The target is a type II toxin-antitoxin system HicB family antitoxin from Vagococcus.

Target sequence: MKKIYPAVFSEEEAGGYYIQFPDLEGNGTQGDTLEEGLDFASDYLGIVLSDLVEHNESLPKPSNIKDISVKDDEFVTLIEVDLSEYIQDNRLSRTNTNIPVWLKTRAEKQGINFSKLLTEALMNKLEV

Starting nanobody, numbered sequentially along the chain: QVQLVETGGGLVQAGGSLRLSCAASGNNLKHMIFGWYRQAPGKQRELVAAIKYTGTANYADSVQGRFTISRDNAKNAVYLQMNSLTPEDTAVYFCNAERPFFGLSRRDLEYWGQGTQVTVSS

All structures and outcomes here come from computer prediction, and real binding may differ.

## Arginine at 31

Does binding go down after H31R, M32A, R99H and F101Y? Yes, it is predicted to fall, so the starting design remains the parent. In CDR1, R31 forms a salt bridge with target D39, while position 32 stays out of contact. In CDR3, Y101 adds a hydrogen bond to target D43, but H99 loses arginine's salt bridge to that aspartate. That loss may outweigh the gains, though no replacement is tested alone.

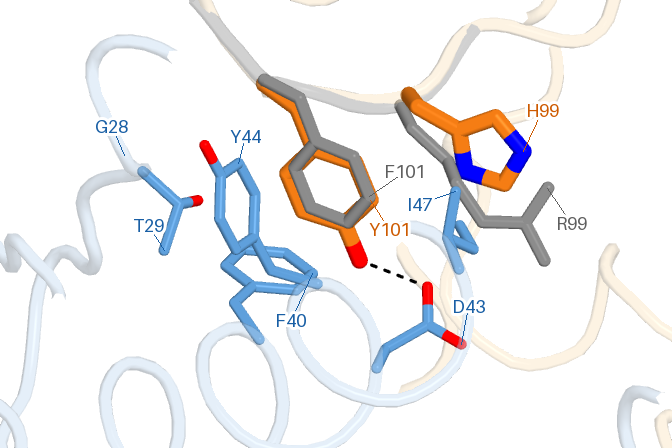
F101Y and R99H near target F40, D43 and I47, with old side chains gray, new ones orange and target residues blue. The close-ups each come from a single predicted structure, whose polar contacts are dashed; only those that persist from model to model count as bonds in the text.

## Aspartate at 54

What is the verdict on F34M, T54D, R99H and F101Y? Very detrimental, by prediction. Y101 again bonds to target D43, H99 only grazes it, and position 34 makes no steady contact. In CDR2, D54 puts a negative charge near target E36, and repulsion plausibly adds to the damage.

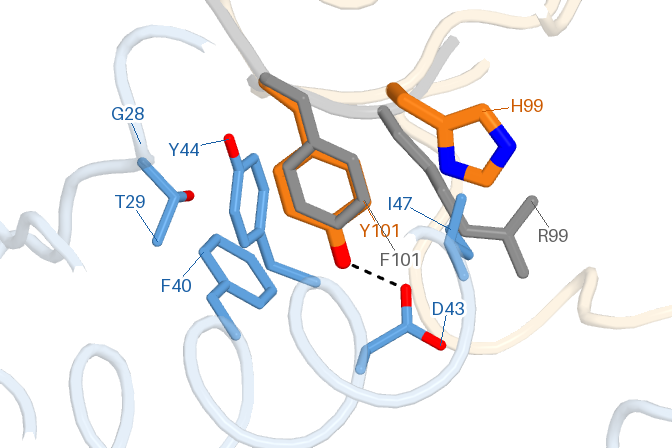
F101Y and R99H with target T29, D43, Y44 and I47.

## Along CDR3

If only improvements are worth making, does the variant with P100W, F102D, L104M and R107Y qualify? It does not; modelled binding drops. W100 loses proline's contact with target F40. D102 keeps the backbone hydrogen bonds and adds a bond to target Y18, but gives up the ring's packing against Y18, T29 and Q30. M104 trades target G26 for V48, and Y107 reaches target I47 and D51. The lost packing probably matters more than these additions.

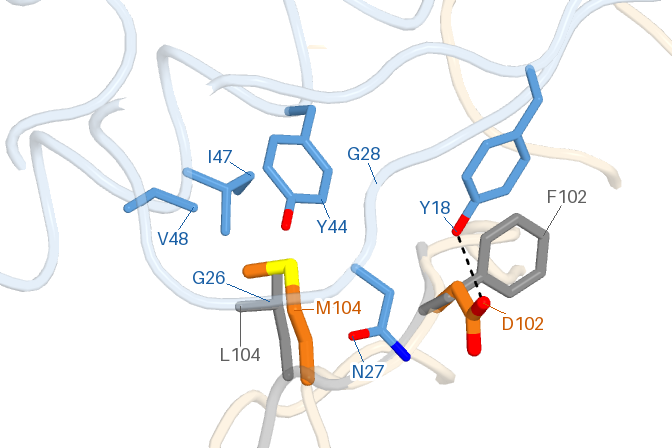
F102D and L104M with target Y18, N27, Y44 and V48.

## The arginines at 99 and 107

Is binding preserved, improved or reduced following R99Y and R107E? It is predicted to improve, and this variant becomes the parent. Y99 exchanges the salt bridge to target D43 for a hydrogen bond, keeps I47 and adds ring contact with F40. Binder H31 also gains a bond to target D43. Position 107 has no steady contact before or after, so the contacts leave its share unexplained.

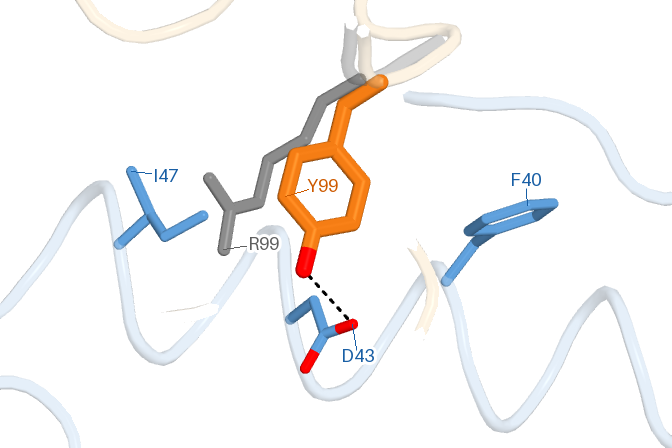
R99Y with target F40, D43 and I47.

## Positions 52 and 104

Do K52I and L104V make a gain-of-binding variant? No, a large loss is predicted, with no reliable placement on the target. In the parent, K52 in CDR2 pairs with target D32 and E36, and L104 rests against target G26, Y44 and V48. Isoleucine cannot form salt bridges and valine has less reach, so either could be responsible.

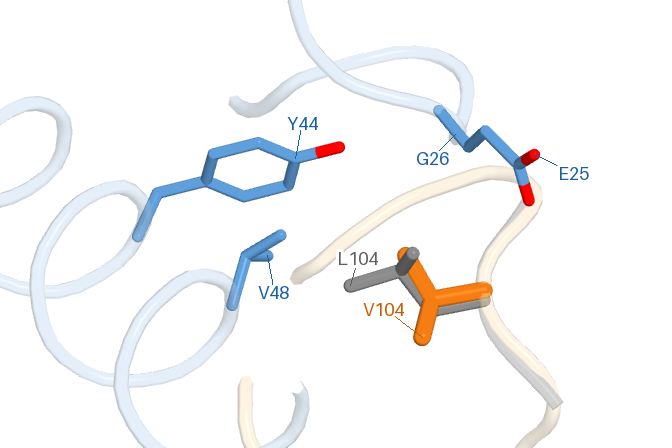
L104V with target G26, Y44 and V48.

## Changes across the loops

Does binding weaken with N27K, Y53N, P100F and F102Y? Yes, sharply in the model. Binder K27 bonds to the backbone of target I87 and Q88, and Y102 to target Q30. However, N53 loses tyrosine's hydrogen bond and packing at target D39, and F100 contacts target Q30 in place of F40. Binder I33 and Y99 also leave F40, suggesting a looser hold on that helix.

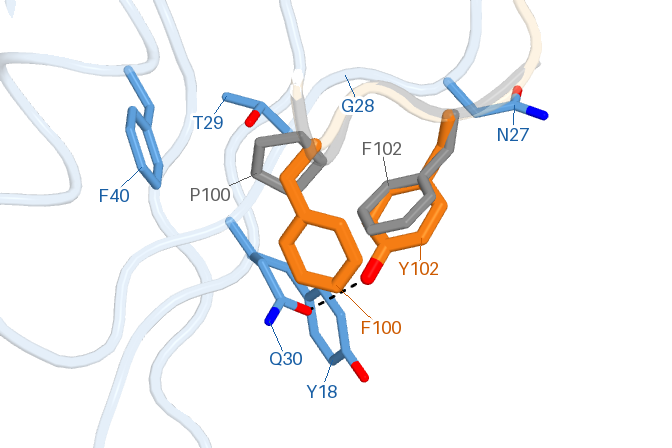
F102Y and P100F with target Y18, Q30 and F40.

## Positions 103 and 109

How do G103E and L109I fare? They are strongly detrimental to computed binding. The original residues only brush the target, G103 at G26 and N27 and L109 at I47, and the new ones touch even less. Binder Y99 loses its bond to target D43 and its contact with F40. Direct contacts explain little, but the loop may need glycine's flexibility at 103.

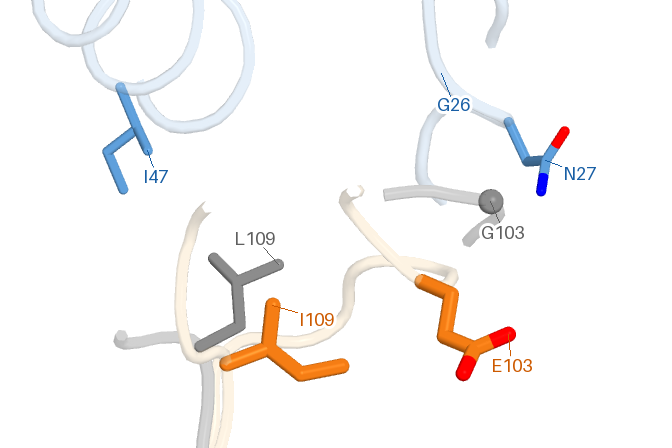
G103E and L109I with target G26, N27 and I47.

## Revisiting 99 and 107

On a budget limited to improvements, do Y99R and E107A qualify? They do not; predicted binding is about flat, and the parent stays. R99 regains the salt bridge to target D43 and loses F40, while A107 makes no steady contact. Arginine and tyrosine both seem workable at 99, so the earlier gain may owe something to removing R107.

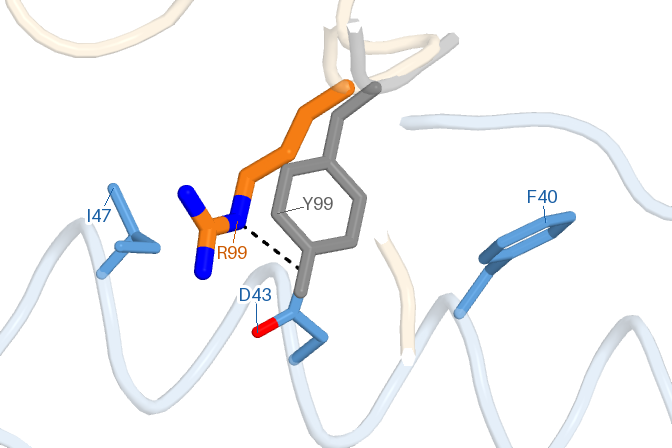
Y99R with target F40, D43 and I47.

## Proline at 106

What happens to binding after Y99H, R106P, E107S and E110D? It is expected to be greatly reduced. H99 keeps target I47 but loses F40 and D43. P106 gives up the salt bridge to target D51 and may constrain the loop. S107 only skims D51, and position 110 stays out of contact. Binder K52 also loses target E36, so several polar anchors disappear together.

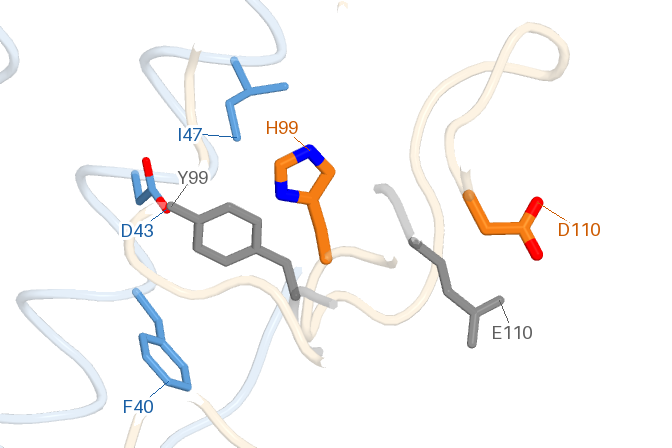
Y99H and E110D with target F40, D43 and I47.

## Positions 33 and 107

Should I33T with E107L count as a gain of binding? Yes, a gain is predicted, and this is the new parent. L107 lies against target I47 and D51, where glutamate made no steady contact, and binder R106 adds salt bridges to target E25 and E57. T33 loses target F40, and Y99 loses F40 and D43. Leucine's nonpolar surface and the added charge pairing plausibly outweigh those losses.

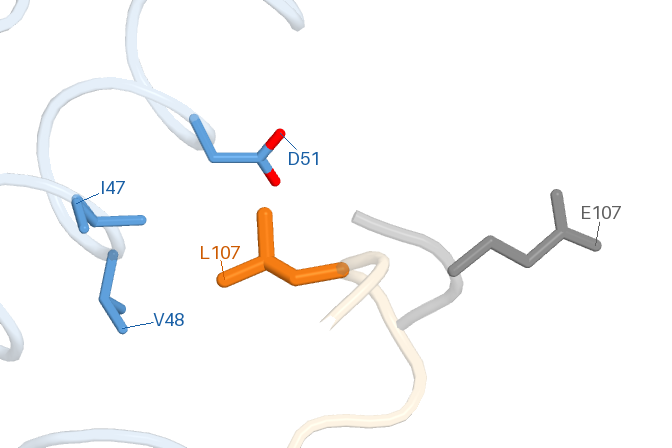
E107L with target I47, V48 and D51, the old binder laid onto the new pose.

## Positions 102 and 106

Is binding lower after F102I and R106K? Yes, the prediction is much lower. I102 touches the same target patch as phenylalanine but loses the backbone bond to target N27, which binder G103 picks up. K106 pairs only with target E57, whereas arginine also reached E25 and D51. Arginine's broad charged group may suit this acidic cluster better. Binder K52 and Y53 also lose target E36 and D39, respectively.

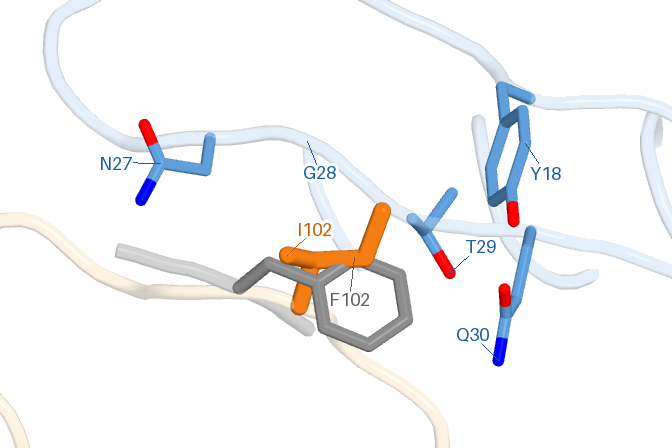
F102I with target Y18, N27, G28, T29 and Q30.

## Tyrosine at 101

What is the verdict on T33I, F34M, A57T and F101Y? Beneficial in the model, and all are carried into the new parent. Y101 keeps target T29, D43, Y44 and I47, adds F40, and gives its hydroxyl to a hydrogen bond with D43. Binder N28 and H31 gain bonds to target D43 and D39, respectively, while Y53 loses its bond to D39. Positions 33, 34 and 57 make no steady contact. Y101 is the likeliest contributor, but it is not isolated and also appeared in losing variants.

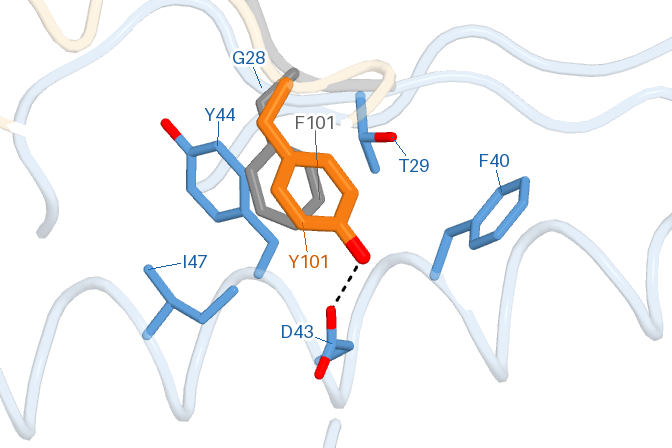
F101Y with target T29, F40, D43, Y44 and I47.

## CDR2 and CDR3 together

Would K52Q, P100S, F102L and L104A earn a place among the improvements? No; predicted binding collapses, and the model cannot settle on a complex. Q52 lacks the charge that paired with target D32 and E36. The other replacements remove the proline against target F40, the ring against Y18 and most of the side chain against Y44 and V48. Their separate costs are unknown.

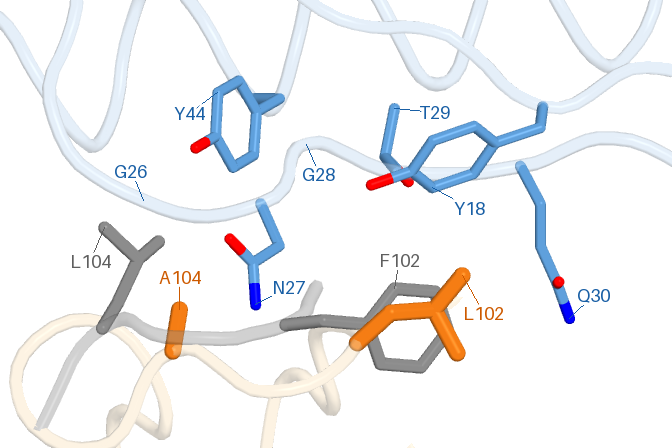
F102L and L104A with target Y18, Q30 and Y44.

## The middle of CDR3

Does binding hold, rise or fall with P100I, Y101I, G103S and L104F? It is computed to fall steeply, again without a dependable bound structure. I101 cannot supply the ring and hydroxyl that engaged target F40 and D43, and F104 brings more bulk to the site by target Y44. Replacing both proline and glycine may also reshape the loop.

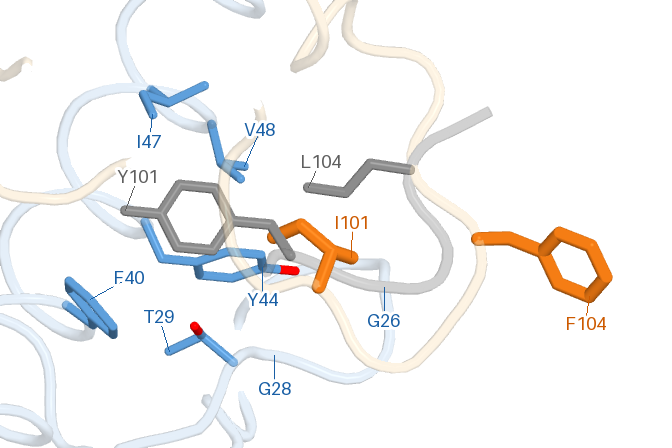
Y101I and L104F with target F40, Y44, I47 and V48.

## Larger residues at 103 and 104

Is the variant with G103L and L104Y a gain? No, it is expected to lose heavily. L103 now meets target Y44, but Y104 loses Y44 and V48 and only grazes G26. Binder P100 also loses its backbone bond to target T29, suggesting that the extra bulk displaces the loop.

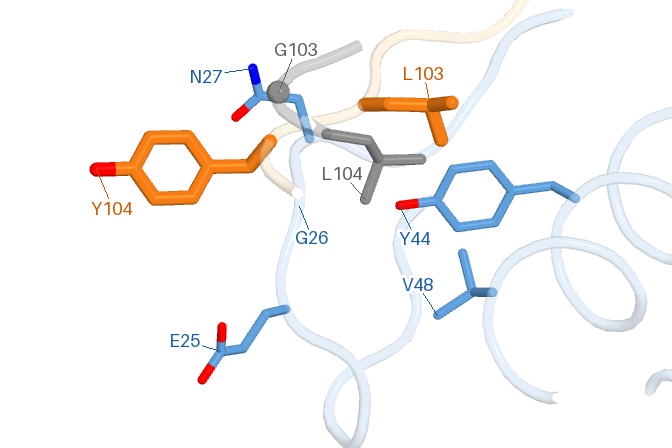
L104Y and G103L with target G26, Y44 and V48.

## Smaller residues at 101 and 104

Do Y101F and L104G lower binding? Yes, by a large predicted margin. F101 loses target F40 and the hydrogen bond to D43, and G104 has no side chain to reach target Y44 or V48. Binder F102 loses its backbone bond to target N27. Earlier parents managed with F101, so the missing leucine is the stronger suspect.

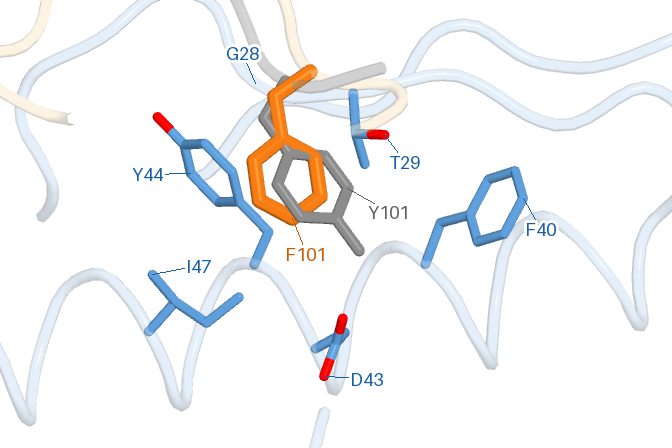
Y101F with target F40, D43, Y44 and I47.

## Positions 31 and 106

What is the verdict on H31D and R106H? Highly detrimental, as modelled. D31 loses histidine's hydrogen bonds to target D39 and D43 and sets a like charge beside D43. H106 makes a hydrogen bond to target E25 in place of salt bridges to D51 and E57. Both changes probably suit this acidic surface poorly.

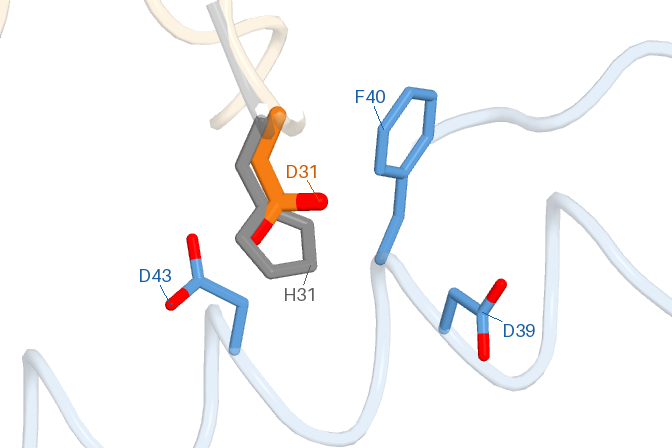
H31D with target D39, F40 and D43.

## What the target favors

Which design comes out best? It is the one carrying F34M, A57T, R99Y, F101Y and R107L, predicted to bind far better than the start.

Final sequence: QVQLVETGGGLVQAGGSLRLSCAASGNNLKHMIMGWYRQAPGKQRELVAAIKYTGTTNYADSVQGRFTISRDNAKNAVYLQMNSLTPEDTAVYFCNAEYPYFGLSRLDLEYWGQGTQVTVSS

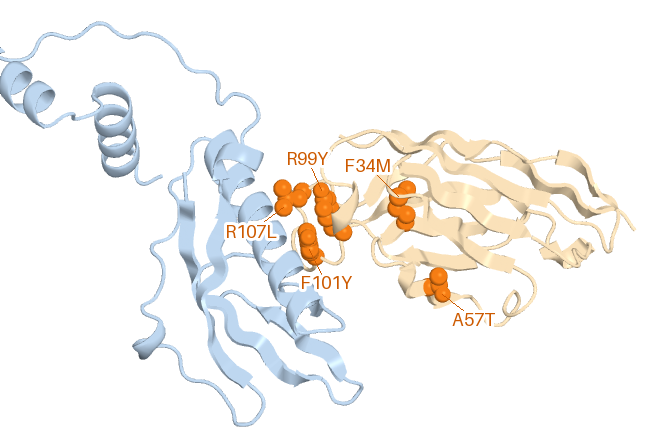
The final complex, with the target pale blue, the binder pale orange and side chains that differ from the start as orange spheres.

What does this target want from a binder? The predictions favor a CDR3 that combines nonpolar packing with backbone hydrogen bonds to target N27, G28 and T29. Binder P100 meets target F40, Y101 lies along the D43 helix, F102 covers Y18 and Q30, and L104 fits against Y44 and V48. Glycine is favored at 103, leucine at 107, and tyrosine or arginine at 99.

Around this core, the predictions favor donors and positive charges facing the target's acids: binder N28 at D43, H31 at D39 and D43, K52 at D32 and E36, and R106 at D51 and E57. They disfavor aspartate at 31 or 54, histidine at 99, and replacing K52, P100, F102, G103, L104 or R106. Every variant combines replacements, so these preferences for single positions remain inferences.